A binder for this site on StrF, a streptomycin biosynthesis protein from Eubacteriales, has to cover exposed hydrophobic side chains on a set of β-strands while accommodating the charged and polar groups among them. Burying leucine and isoleucine is generally favorable, but any polar group that loses its water needs a new partner.

Target sequence: MPNNNKIAFITCVNNEDVYSTCLDRINNLFIPYNYEIEIIPIRDSPNICNSYNKAIQQSDAKYKVYLHQDTLIVYINFISSILEIFIKNPDIGMLGVIGCKKIPTNGIWWDSIQKVGRIIESSSGNLKLINYNPSKPIEYVEAVDGLIMITQYDTEWREDLFSGCHFYDISQCIEFKRNNYKIAIPMQSTVWCIHDSGVANLDKYHTYKNIFLEEYVNLI

Starting binder: HRRAKRVHVIQSKDDAEELLLMVIYYDGIVNVFEIKHSDLIYLSEVDGRIYYFYELQDGDQTFPIYIVEVDGELSVDRVIDDDGNVVQ

Here is the predicted structure of the unmutated complex.
Amino acid sequence: MPNNNKIAFITCVNNEDVYSTCLDRINNLFIPYNYEIEIIPIRDSPNICNSYNKAIQQSDAKYKVYLHQDTLIVYINFISSILEIFIKNPDIGMLGVIGCKKIPTNGIWWDSIQKVGRIIESSSGNLKLINYNPSKPIEYVEAVDGLIMITQYDTEWREDLFSGCHFYDISQCIEFKRNNYKIAIPMQSTVWCIHDSGVANLDKYHTYKNIFLEEYVNLI
Amino acid sequence: HRRAKRVHVIQSKDDAEELLLMVIYYDGIVNVFEIKHSDLIYLSEVDGRIYYFYELQDGDQTFPIYIVEVDGELSVDRVIDDDGNVVQ
């Protein structure tokens, strides 16, 4: 039985200095009365999917926030807002902060012409706003970015397919839809997250893209 | 009053009119405010630097903010809080 009053924050950690800032932001969040948080840094796992599956086995929290070590939550009422949405919407299995309404046929969500959401991007100290904020309180989407993925139900992460840092997030969105859950991006009255993405390593990107398309092409 | 530590001006990648002001407080609180570039009050241009003014309200606090633009990039030049302290 999941603990309905517990939120786990789950991060795959390989850089403690980067993670310390992420953790400081989490510790500054307002925690609603009778709720507790659980901090789950995973340090000794071969990949993100394996780490997230370990967290599912380890934690009884109903609510799980999967976030990168370089994701900074700057919206103090983040916990209250996600709880209000999930409690009112039991058919929503996942929330994110940026993504797309329709996954493009090439599988690359940021190529979508219907991007949704809002983040502050940080690259080498330069902050830029990426803004596709929905006008409705909740926008239903096909994909959300893995910088932060917030769930109220547990679904296995496809570590059988993805052992790197690419496409595990879009895959998880499709797996949630296979389980008849909706995925949504809430309107952000203020920016919720800063993401310091750095320089992406794309060497294995096309390998995981091809694996993704082979598995999911008939579902997108 | 809650004491501000730093103010950032943040430009949108896709819309030159969209700006954010982000106020970081010493107690760890972060407040983000949407403004428009056209809300900035032009002051002067000196040696390729364009100076603007904006008065930000955060609750009952008022922050006079001086913004400088160099080669299209905005940054905060200086901020003074309600108590007369310089905010970095």

All structures and binding effects here are computed, with none measured at the bench. Each mutant is built on the current lead, the best design so far, and compared with it.

## Mutant 1: V32I

V32, on binder strand 3, only grazes target T190. Adding a carbon with V32I is predicted to be damaging. The isoleucine rests against target V191, and binder K13 picks up target I130, but the salt bridge from binder E73 to target K128 disappears. That distant loss may outweigh the added packing.

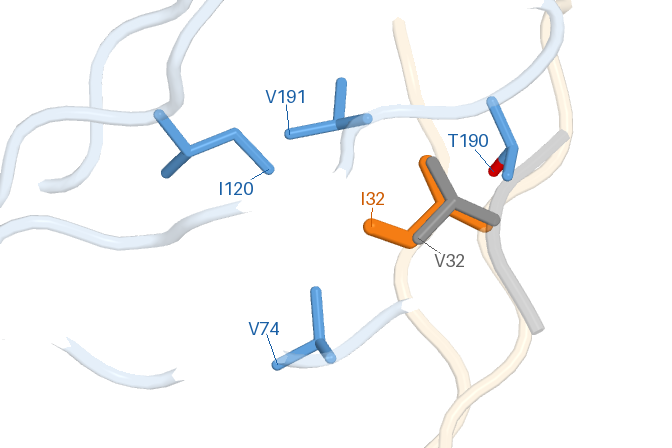
V32I near target V74, I120, T190 and V191, with the old side chain gray, the new one orange and target residues blue. Here and below, any dashes link polar atoms that lie close in one sampled model; only those that persist from model to model count as bonds in the text.

## Mutant 2: E34D/Q61N

Binder E34, on strand 3, forms a salt bridge with target R118, while binder Q61, on strand 6, has no consistent target contact. Shortening both is predicted to be severely damaging. The complex has no reliable modelled arrangement, and this pair alone cannot tell us which mutation is responsible.

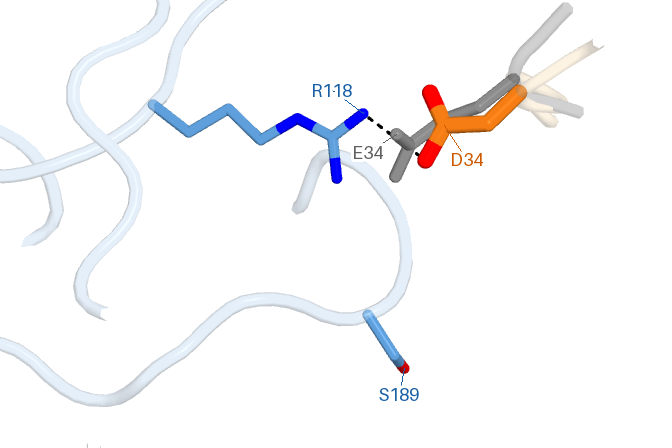
E34D with target R118 and S189.

## Mutant 3: Q61N

Here Q61N, at that noncontacting strand 6 position, is tested alone. It too is predicted to be highly damaging, again leaving the binder's placement uncertain. Contacts offer no explanation, though asparagine's low preference for β-strands might unsettle the binder's fold.

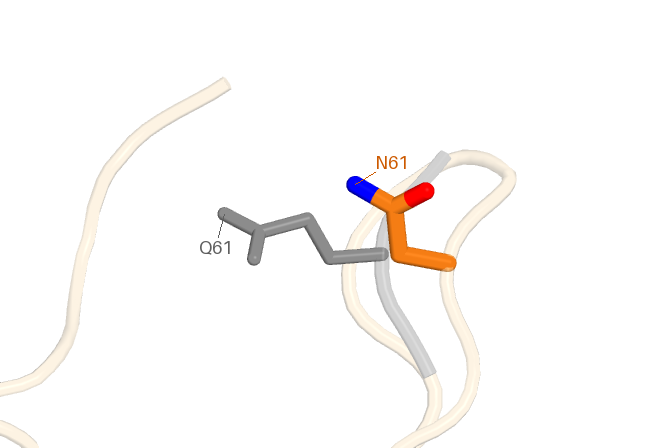
Q61N laid onto the earlier design's pose, with no target residue close enough to draw.

## Mutant 4: L21I/Q88N

Neither L21, on binder strand 2, nor Q88, at the binder's C-terminus, steadily touches the target. Together, the mutations are predicted to be advantageous, and both enter the current lead. The new residues also lack steady target contacts. Isoleucine's liking for strands could help, but the two effects cannot be separated.

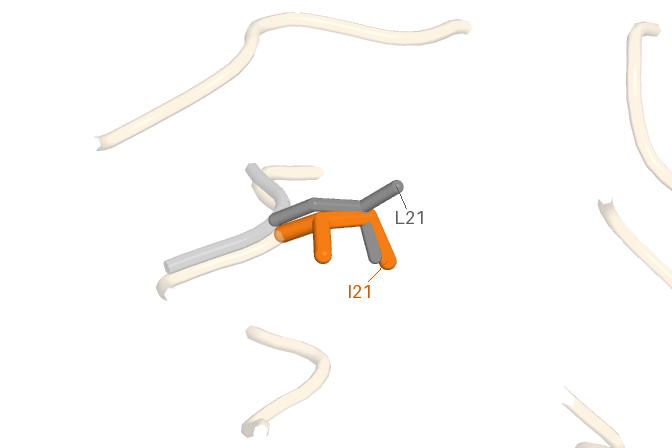
L21I, with no target residue close enough to draw.

## Mutant 5: Q11P

Q11, on binder strand 1, makes a backbone-to-backbone hydrogen bond with target L129. Proline here is predicted to be damaging. The bond survives, presumably through proline's carbonyl, but binder I10 loses its packing on target L129 and binder E73 its salt bridge to target K128. The rigid ring may distort the strand.

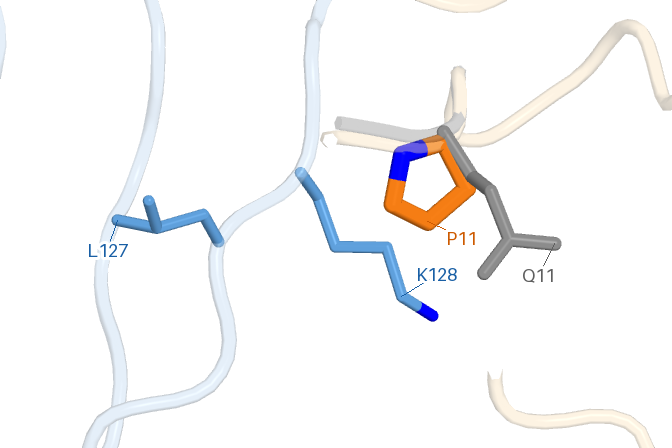
Q11P beside target L127 and K128.

## Mutant 6: V32I

V32I returns, now alongside L21I/Q88N, with the binder's valine still just brushing target T190. This time the mutation is predicted to be advantageous, and it joins the current lead. I32 lightly touches target V74, I120, T190 and V191, with no contact lost elsewhere. It may fill this mostly nonpolar patch better, although the reversal from mutant 1 suggests that the benefit depends on the rest of the binder.

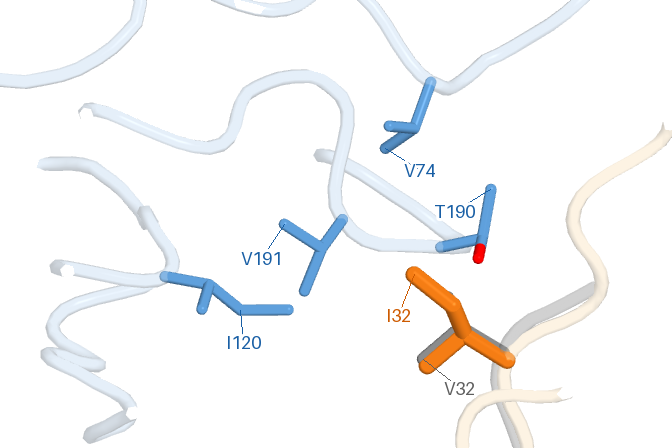
V32I among target V74, I120, T190 and V191.

## Mutant 7: E34D

On its own, E34D shortens the binder side chain that pairs with target R118. The change is predicted to be very damaging. No dependable binding geometry emerges, so new contacts cannot be read. Aspartate keeps the charge, which points to reach or strand preference as the likely problem.

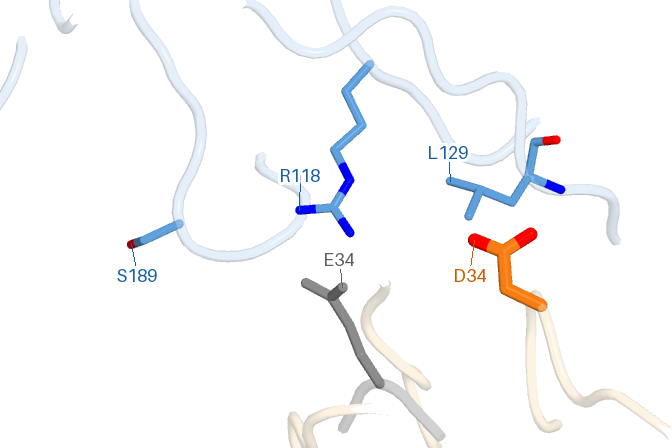
E34D laid onto the earlier design's pose, with target R118, L129 and S189.

## Mutant 8: H8I/E18R

H8, on binder strand 1, lies against target L127. E18, on binder strand 2, packs against target L129 and N131 and hydrogen-bonds to the latter. Replacing both is predicted to be damaging. I8 has no steady target contact, R18 keeps only target L129, and binder D14 loses its hydrogen bond to target Y132. Either mutation could be responsible, since both give up contacts.

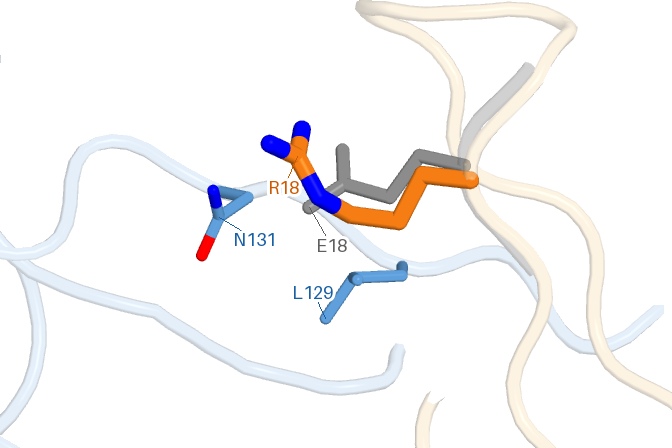
E18R with target L129 and N131.

## Mutant 9: S12Y

S12 sits in the binder loop after strand 1, against target L129. Tyrosine in its place is predicted to be strongly damaging. The binder no longer settles convincingly on the target, perhaps because a large ring cannot fit where serine did.

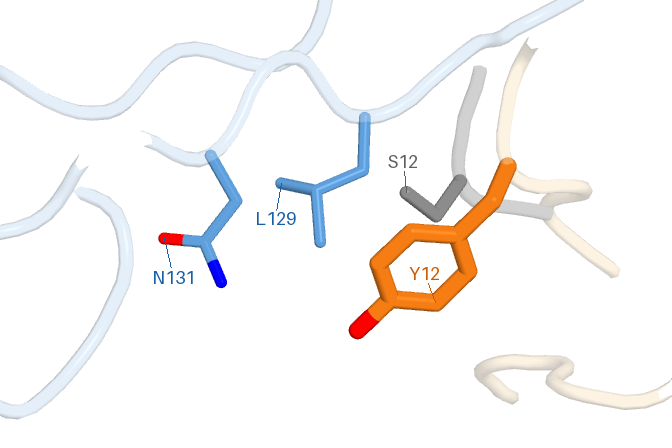
S12Y near target L129 and N131.

## Mutant 10: S12P/D14E

In the same binder loop, S12 contacts target L129 and D14 hydrogen-bonds to target Y132. The double mutant is predicted to be damaging. P12 only skims target K128 and L129, E14 brushes target Y132 without the hydrogen bond, and binder E18 stops packing on target N131. The loop probably needs a precise shape, which either mutation could disturb.

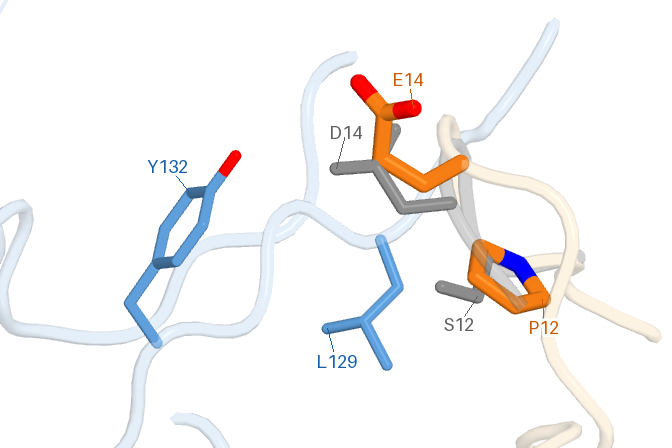
S12P/D14E with target L129 and Y132.

## Mutant 11: V30M

V30, on binder strand 3, packs against target V74. Methionine is predicted to be tolerated, with about the same result as the current lead, which keeps valine. M30 holds on to target V74 and also reaches target R25. There seems to be room for a longer nonpolar chain, though its flexibility may offset the extra contact.

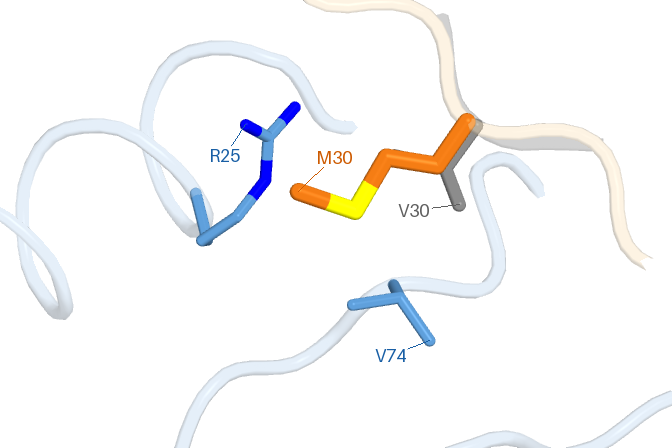
V30M with target R25 and V74.

## Mutant 12: Q11Y

Q11Y puts an aromatic ring on the binder residue whose backbone bonds to target L129. The effect is predicted to be severely damaging. Yet Y11 keeps that bond and adds packing on target K128, so the contacts do not explain the result. As with proline, preserving the backbone bond is not enough.

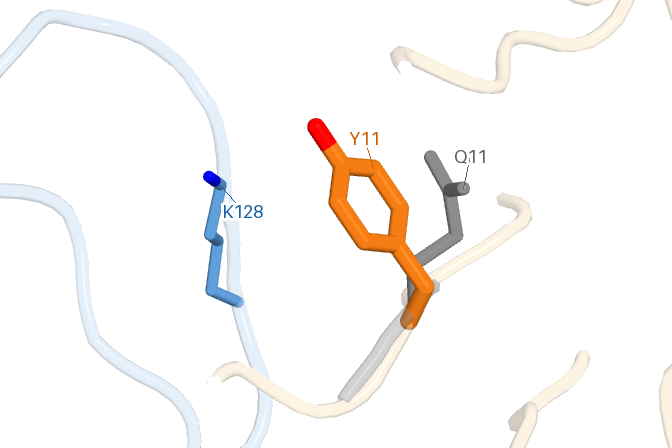
Q11Y beside target K128.

## Mutant 13: P64E

P64 lies in binder strand 6, without a steady target contact. Glutamate here is predicted to be advantageous and is carried into the current lead. E64 makes no steady target contact either. Replacing proline restores a backbone NH and may give a more regular sheet, so the gain plausibly arises within the binder.

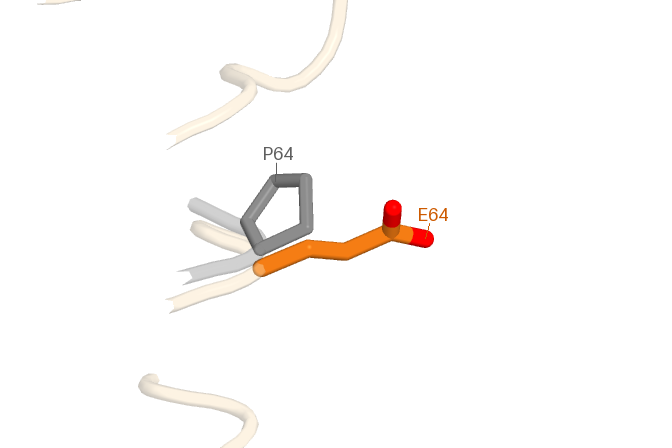
P64E, with no target residue close enough to draw.

## Mutant 14: M22I

M22, on binder strand 2, packs against target I194. Although it stays hydrophobic, M22I is predicted to be highly damaging. I22 barely reaches target I120 and I194, and binder H8 loses target L127. A shorter, branched chain probably cannot match methionine's reach.

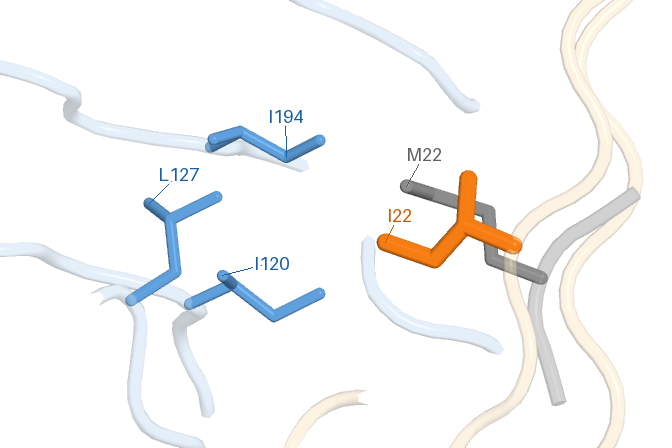
M22I with target I120, L127 and I194.

## Mutant 15: I32V/E34D

Binder I32 lightly contacts target V74, I120, T190 and V191, and binder E34 pairs with target R118. Trimming both is predicted to be damaging. V32 packs on target V191 and makes a backbone hydrogen bond to target T190, and D34 keeps the salt bridge, but binder E18 loses its packing on target L129 and N131. Aspartate can therefore reach the arginine in this background, perhaps by shifting the binder at a cost elsewhere. The mutations' separate shares are unclear.

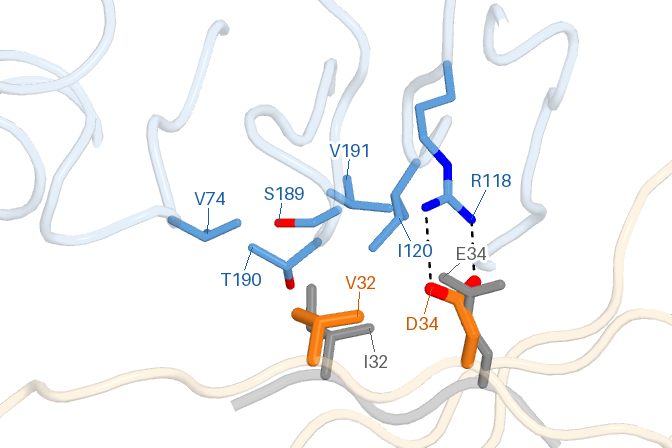
I32V/E34D with target V74, R118, I120, S189, T190 and V191.

## What the predictions favor

The best design carries L21I/V32I/P64E/Q88N. It is predicted to be far better than the start, with a confidently modelled interface.

Final binder: HRRAKRVHVIQSKDDAEELLIMVIYYDGIVNIFEIKHSDLIYLSEVDGRIYYFYELQDGDQTFEIYIVEVDGELSVDRVIDDDGNVVN

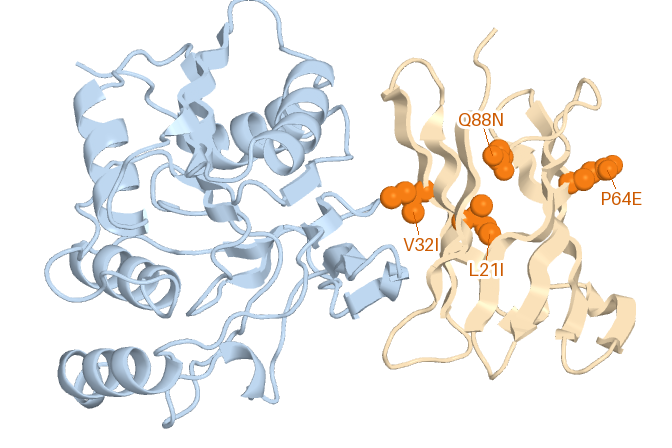
The final complex, with the target pale blue, the binder pale orange and side chains that differ from the start as orange spheres.

The modelled interface centers on target I120 and L127 to L129, covered by binder H8, I10 and L20, while the backbones of binder Q11 and K13 bond to target L129. The predictions favor keeping glutamine at binder position 11 and small serine at 12. They also favor methionine's long nonpolar chain at 22 against target I194, valine or methionine at 30 against target V74, and isoleucine at 32 once L21I/Q88N is present.

Around this core, the favored designs keep binder acids with polar target partners: D14 with Y132, E18 with N131, E34 with R118 and E73 with K128. The evidence is clearest at binder position 34, where every aspartate mutant fares worse.

The predictions argue against tyrosine or proline at binder position 11, tyrosine at 12, isoleucine at 22 and asparagine at 61. They also reward attention to the binder's own sheet, since most of the retained mutations, including P64E, make no steady contact with the target.